Q: An exposed phenylalanine sits on a strand of the target, a ubiquitin-like domain-containing protein from Coccomyxa, and a 90-residue minibinder lies against it.

The target: MQASEDAGNKWVYVKVKRKKSTFFLHIDLTETILEVKAKLQDLIQKDPKEMKLFREGAELQDSLTLADSKVENGDTLALTFALLDEPNSFEEIDITPHDGVGEE

The starting binder: SLKRYVKIFLRLLDFDVKRILRIFKEKGSLIAIAENSKGRIITFRMTPSKDGKILRVHARYSNGDEYDVIVLAEDPPFKSVNKVIQEALQ

Computed backbone of the complex, before any changes:
Amino acid sequence: MQASEDAGNKWVYVKVKRKKSTFFLHIDLTETILEVKAKLQDLIQKDPKEMKLFREGAELQDSLTLADSKVENGDTLALTFALLDEPNSFEEIDITPHDGVGEE
Amino acid sequence: SLKRYVKIFLRLLDFDVKRILRIFKEKGSLIAIAENSKGRIITFRMTPSKDGKILRVHARYSNGDEYDVIVLAEDPPFKSVNKVIQEALQ
Repeated sequence: MQASEDAGNKWVYVKVKRKKSTFFLHIDLTETILEVKAKLQDLIQKDPKEMKLFREGAELQDSLTLADSKVENGDTLALTFALLDEPNSFEEIDITPHDGVGEE
Repeated sequence: SLKRYVKIFLRLLDFDVKRILRIFKEKGSLIAIAENSKGRIITFRMTPSKDGKILRVHARYSNGDEYDVIVLAEDPPFKSVNKVIQEALQ
């Protein structure tokens, strides 16, 4: 067993996916969902209020940690953005696999 | 070898890569031409940021589909990948 867990911190790899984009992050499980959104804000220049993250179809809450949210190493989280033309509305989850199934 | 290293890295990023056909550099980027298990050709462009904190991977499939991966490269193992990419670029 690697000693990476001896300090009470758990570092995991998380894939955040939306459509054809993936953000590959190495994150401490004690970070909150809001802190993850802040990292994404720096990468994509979008306000965290305009983001939702999902694990297994369930929306993750900003104030909870990744550990509270039961995120594990290697998990994929879905990312959706707020719709510009509808108050409080967000995209549906949409992740496009990398296998090249785009048949057009 | 560089081909094997890049193949393993791209598979870590969830790409189906059967083999790397060719690798070459193009100003600031390492280009890999690959074939997936379905025979489709994918062109990968791997571009480290100037500060070395981010590695951008762009994939263009022969059918025109495009995918982007942004890797935060400050943390292991991605520090090692970014170092390998940068060394290949000079």

How do they meet?

A: The binder's fifth strand pairs with the strand carrying that residue, the target's Phe24, while neighboring loops meet the target's tail around His98. All structures and binding changes here are computed predictions, unconfirmed by measurement. Each variant edits the template, the best binder so far.

Q: What about glutamate in place of Asp75, which rests on the target's His26, with tryptophan in place of Phe78, which lies against its Tyr13 and Phe24?

A: The pair is predicted to impair binding. Glu75 only grazes His26 and Trp78 loses Tyr13, so either larger side chain may fit poorly.

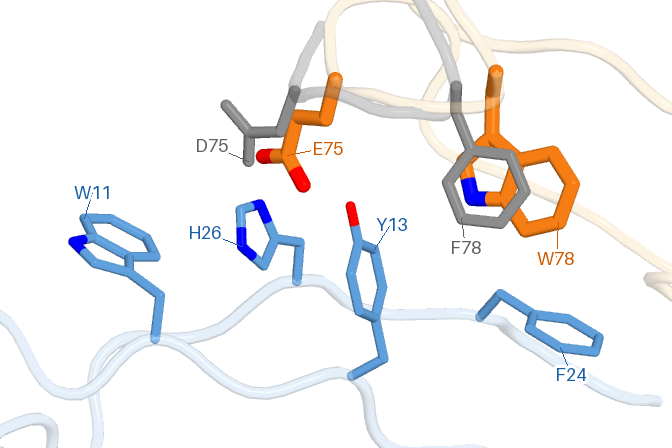
Glutamate at 75 and tryptophan at 78 near the target's Tyr13, Phe24 and His26, with old side chains gray, new ones orange and target residues blue. In every panel, a dashed line is a polar contact in that particular model; the discussion ignores those that don't recur across predictions.

Q: Glycine in place of Asn63, a loop residue that hydrogen-bonds to the target's Gly102 backbone?

A: The calculation disfavors it. Glycine makes no lasting contact, probably leaving the target's tail less secure.

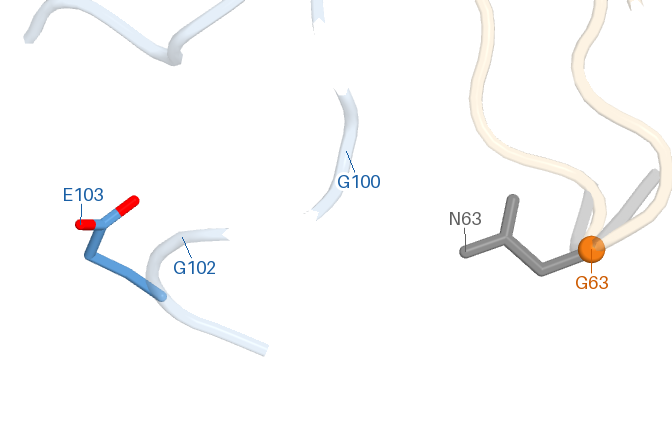
Glycine at 63 near the target's Gly102.

Q: Phenylalanine in place of Leu72, which pairs with the target's Phe24 and touches Leu25, plus leucine in place of Pro77, which touches its Tyr13?

A: This is predicted to be neutral. Both gain nonpolar contacts, with the target's Leu43 and Met1 respectively, but Phe72 loses the backbone pairing, perhaps offsetting them.

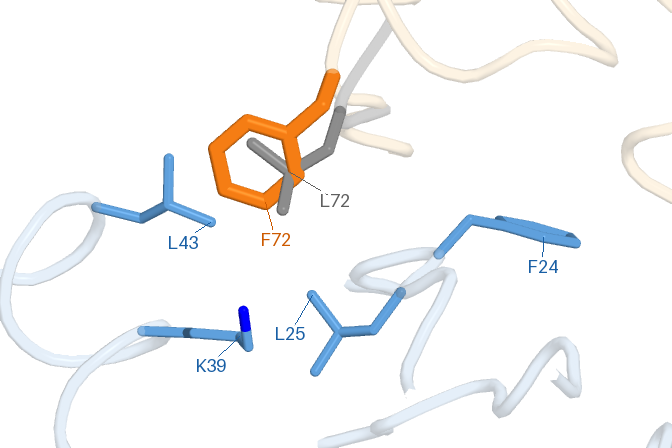
Phenylalanine at 72 near the target's Leu25 and Leu43.

Q: Lysine in place of Asn63, the partner of the target's Gly102, and asparagine in place of Asp68, whose backbone pairs with its Lys20 and Thr22?

A: Together they are predicted to be deleterious. Asn68 keeps the pairing, while Lys63, like glycine, loses the tail contact, making it the likelier cause.

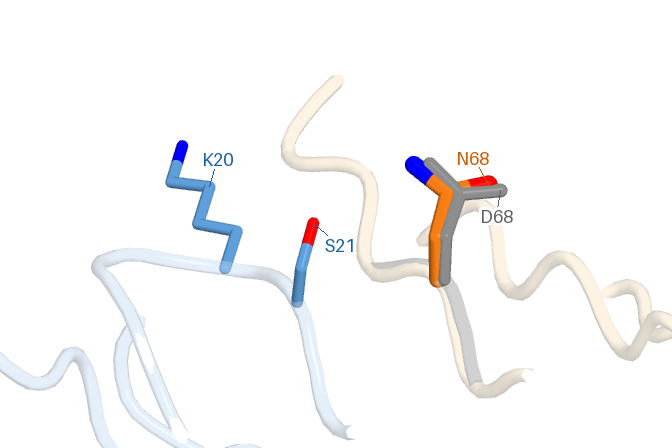
Asparagine at 68 beside the target's Lys20 and Ser21.

Q: Phenylalanine in place of Tyr61, on the fourth strand, which hydrogen-bonds to the target's His98 backbone?

A: That is predicted to impair binding. The ring merely brushes the target's His98 and Asp99, suggesting that the hydroxyl anchors it.

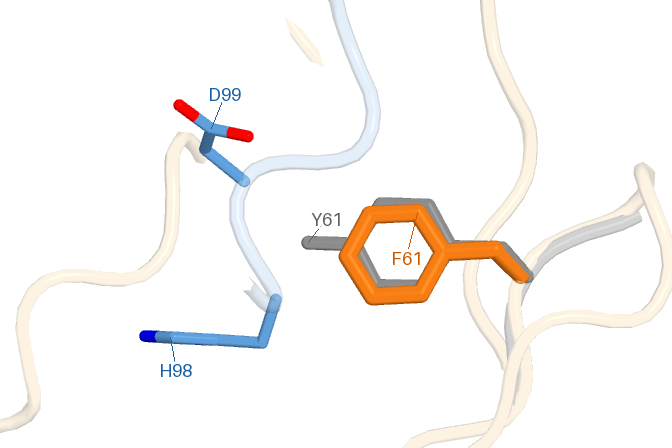
Phenylalanine at 61 near the target's His98 and Asp99, with the old binder laid onto the new pose.

Q: Leucine in place of Asp14, which forms salt bridges from a loop to the target's Lys15 and Lys17, with methionine in place of Ile70, which contacts its Phe23 and Leu43?

A: The calculation disfavors this variant. The binder shifts, Leu14 trades the lysines for Phe24, and Met70 loses Leu43. Either loss could be responsible.

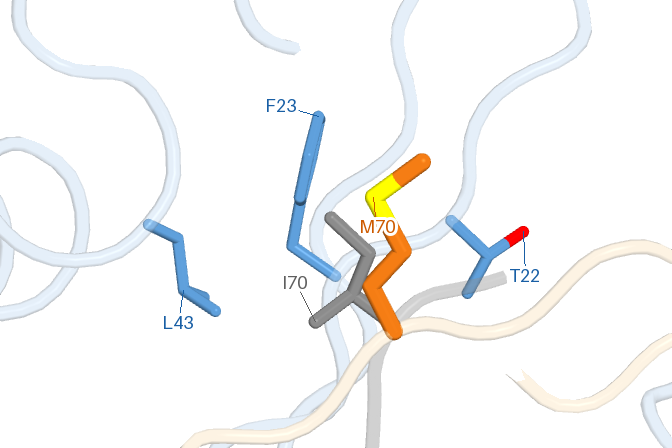
Methionine at 70 near the target's Phe23 and Leu43.

Q: Leucine in place of Lys38, which grazes the target's Asp99, and histidine in place of Val69, which sits against its Thr22?

A: They are predicted to impair binding severely. Leu38 makes no stable contact, and His69 touches the target's Thr22 and Phe24. A polar ring may suit that spot badly, but the contacts do not explain so large a drop.

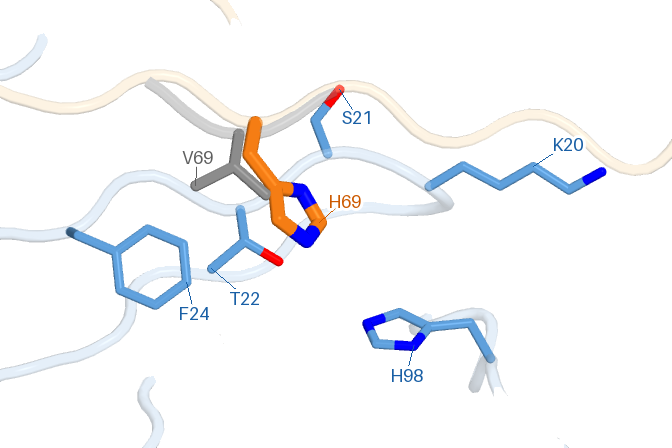
Histidine at 69 near the target's Thr22 and Phe24.

Q: Leucine in place of Asp14, the lysines' partner, now with phenylalanine in place of Tyr67, which lies against the target's Lys20, Thr96, Pro97 and His98?

A: This is predicted to be strongly deleterious. Leu14 touches Lys15 and Phe24 but cannot form salt bridges, and Phe67 loses its hold on the target. This variant cannot separate their effects.

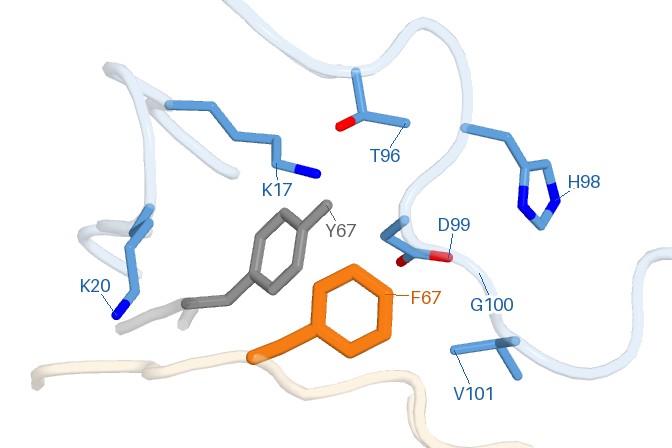
Phenylalanine at 67 near the target's Lys20, Thr96 and His98.

Q: Asparagine in place of Asp14, opposite those lysines, and phenylalanine in place of Asp75, against the target's His26?

A: The calculation strongly disfavors them. Phe75 touches the target's Tyr13 and His26, while Asn14 retains only a backbone bond to His98. Lost charge is a plausible cause, though Phe75 may contribute.

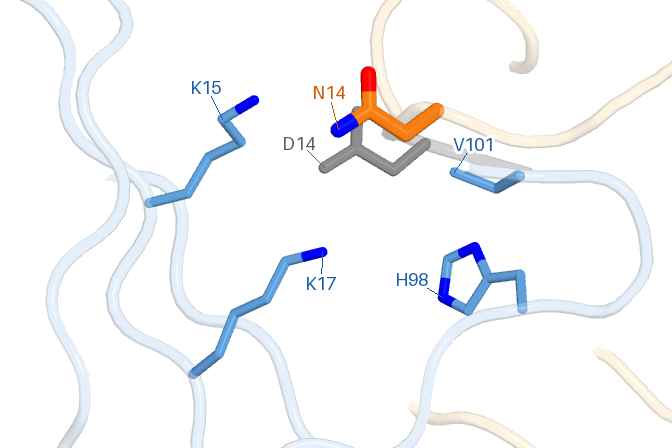
Asparagine at 14 near the target's Lys15, Lys17 and His98.

Q: Methionine in place of Val71, which skims the target's Phe24, and tyrosine in place of Phe78, the helix residue against its Tyr13 and Phe24?

A: Predicted binding is essentially unchanged. Both new side chains touch the target only lightly, and new contacts from the binder's Val69, Leu72 and Asp75 may compensate.

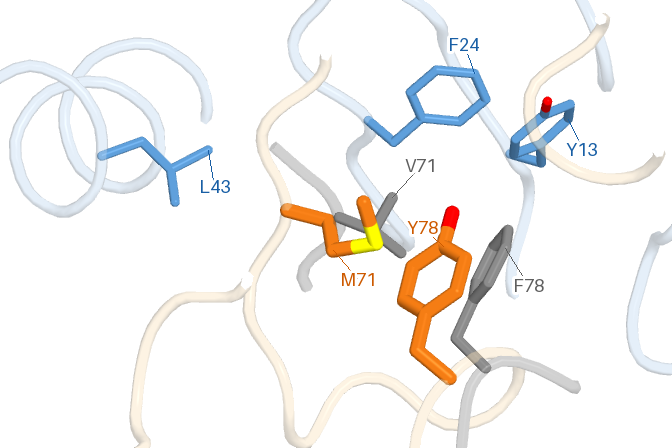
Methionine at 71 and tyrosine at 78 near the target's Tyr13, Phe24 and Leu43.

Q: Alanine in place of Asp68, paired with the target's Lys20 and Thr22?

A: The edit is predicted to be neutral. Ala68 keeps the pairing, so the backbone seems to do the work here.

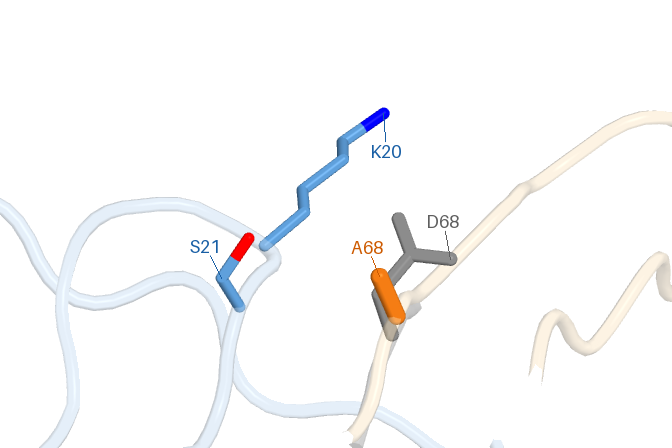
Alanine at 68 beside the target's Lys20 and Ser21.

Q: Phenylalanine in place of Tyr67 on its own? The tyrosine lies against the target's Lys20 and tail, hydrogen-bonding to the Pro97 backbone.

A: It is predicted to improve binding, and this variant becomes the template. The ring loses that bond but stays against the target's Lys20, Thr96, Pro97 and His98, so nonpolar contact seems to matter more. The earlier drop therefore points to Leu14, alone or in combination.

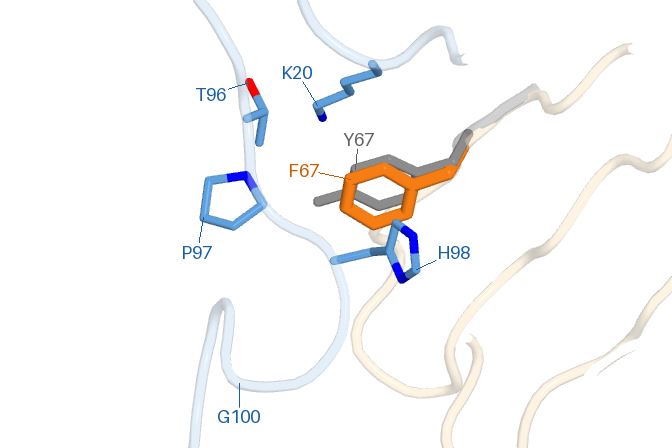
Phenylalanine at 67 near the target's Lys20, Thr96, Pro97 and His98.

Q: Serine in place of Asp75, which rests on the target's His26?

A: The calculation shows no real preference. Ser75 touches and hydrogen-bonds to His26, so a small polar residue apparently suffices.

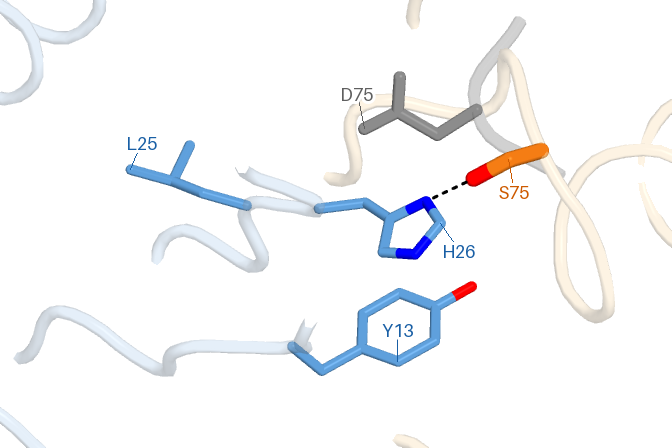
Serine at 75 near the target's His26.

Q: Aspartate in place of Leu72, which in this template touches the target's Leu43, and phenylalanine in place of Lys83, a helix residue with no lasting target contact?

A: The pair is predicted to be beneficial, and both edits enter the template. Asp72 makes backbone bonds with the target's Tyr13 and Phe24 and touches His26, while Phe83 stays clear. Firmer strand pairing may explain it, though neither edit is isolated.

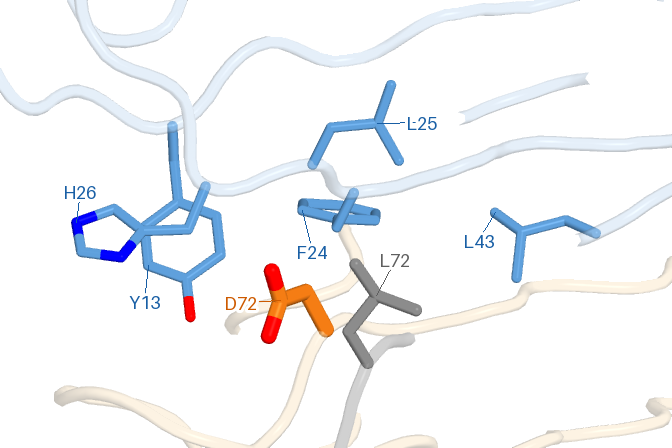
Aspartate at 72 near the target's Tyr13, Phe24 and His26.

Q: Valine in place of Ile54, on the fourth strand, which only grazes the target's Leu43?

A: It is predicted to impair binding sharply. The shorter side chain loses Leu43, and the binder's Asp65 and Asp72 lose contacts too. Isoleucine may help seat the sheet, since its light touch hardly explains the drop.

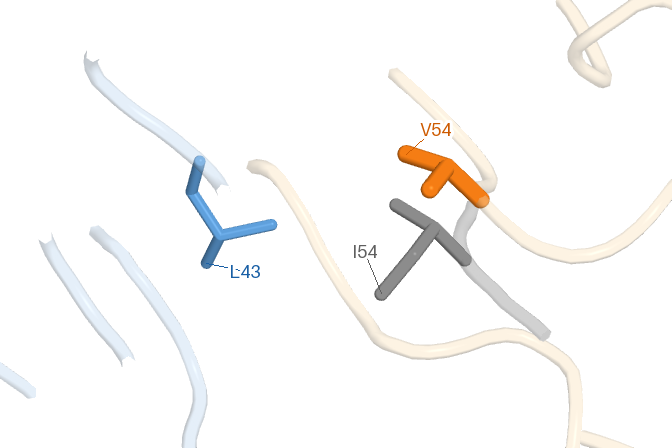
Valine at 54 near the target's Leu43.

Q: Serine in place of Phe15, a loop residue against the target's His98?

A: This is predicted to be deleterious. Ser15 loses the contact and the binder shifts, suggesting that the ring helps position it against the tail.

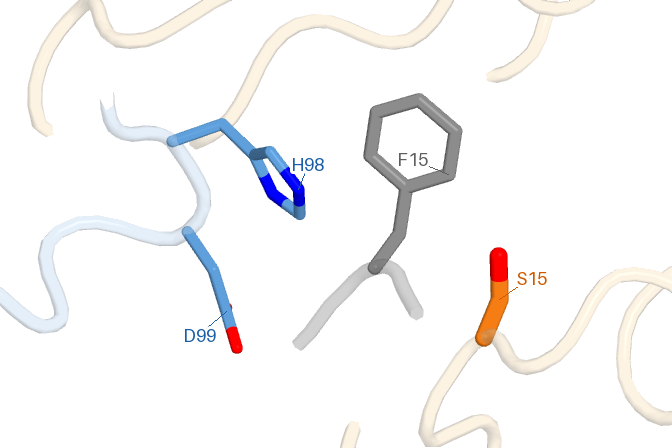
Serine at 15 near the target's His98 and Asp99.

Q: Glutamate in place of Asp14, now bonded to the target's Lys15 and His98, with aspartate in place of Gly28, a loop residue without target contacts?

A: The calculation favors this variant, making it the template. Glu14 forms salt bridges with the target's Lys15 and Lys17, while Asp28 stays clear. Longer reach with the same charge may help, although Asp28 could share the credit.

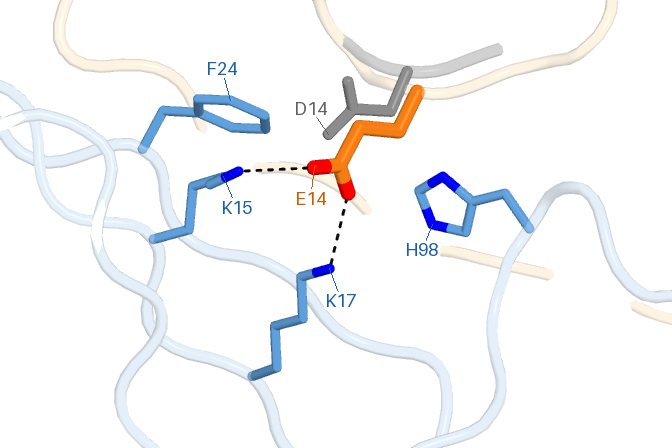
Glutamate at 14 near the target's Lys15 and Lys17.

Q: Leucine in place of Arg56, which brushes the target's Leu43 from the fourth strand?

A: That is predicted to be neutral, so the template stands. Leu56 makes no lasting contact, and the arginine probably adds little.

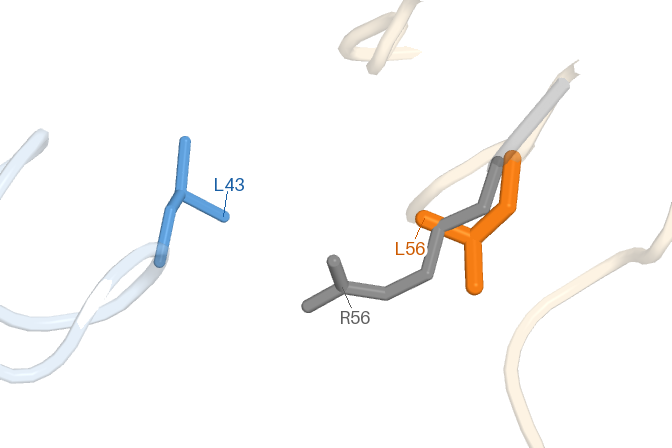
Leucine at 56 near the target's Leu43.

Q: Which design is best overall?

A: The template carrying Glu14, Asp28, Phe67, Asp72 and Phe83. It is predicted to bind far better than the start, with a confidently modelled interface.

Its sequence: SLKRYVKIFLRLLEFDVKRILRIFKEKDSLIAIAENSKGRIITFRMTPSKDGKILRVHARYSNGDEFDVIVDAEDPPFKSVNFVIQEALQ

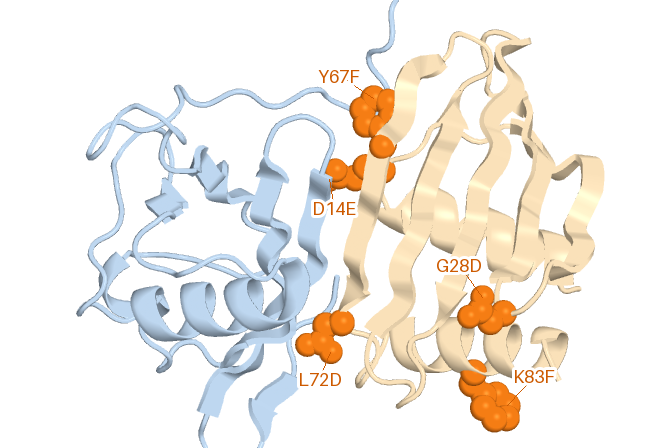
The final complex, with the target pale blue, the binder pale orange and side chains that differ from the start as orange spheres.

Q: What does this target want from a binder?

A: The predictions favor a strand, binder residues 68 to 72, paired along the target's Lys20 to His26, with nonpolar side chains around its Phe24. Alanine serves at 68, and the best design has aspartate at 72. Facing the target's Lys15 and Lys17, they favor an acid at 14, with glutamate in the best design. Against its tail, they favor phenylalanine at 15 and 67, tyrosine with its hydroxyl at 61, and asparagine at 63. Near its Leu43, they favor isoleucine at 54, and near its His26, a small polar residue at 75.

They argue against shortening Ile54, removing the ring at 15, or dropping the hydrogen-bonding groups at 61 and 63. An uncharged residue at 14, histidine at 69, methionine at 70, larger residues at 75 and tryptophan at 78 also look risky, though each appears only alongside another edit.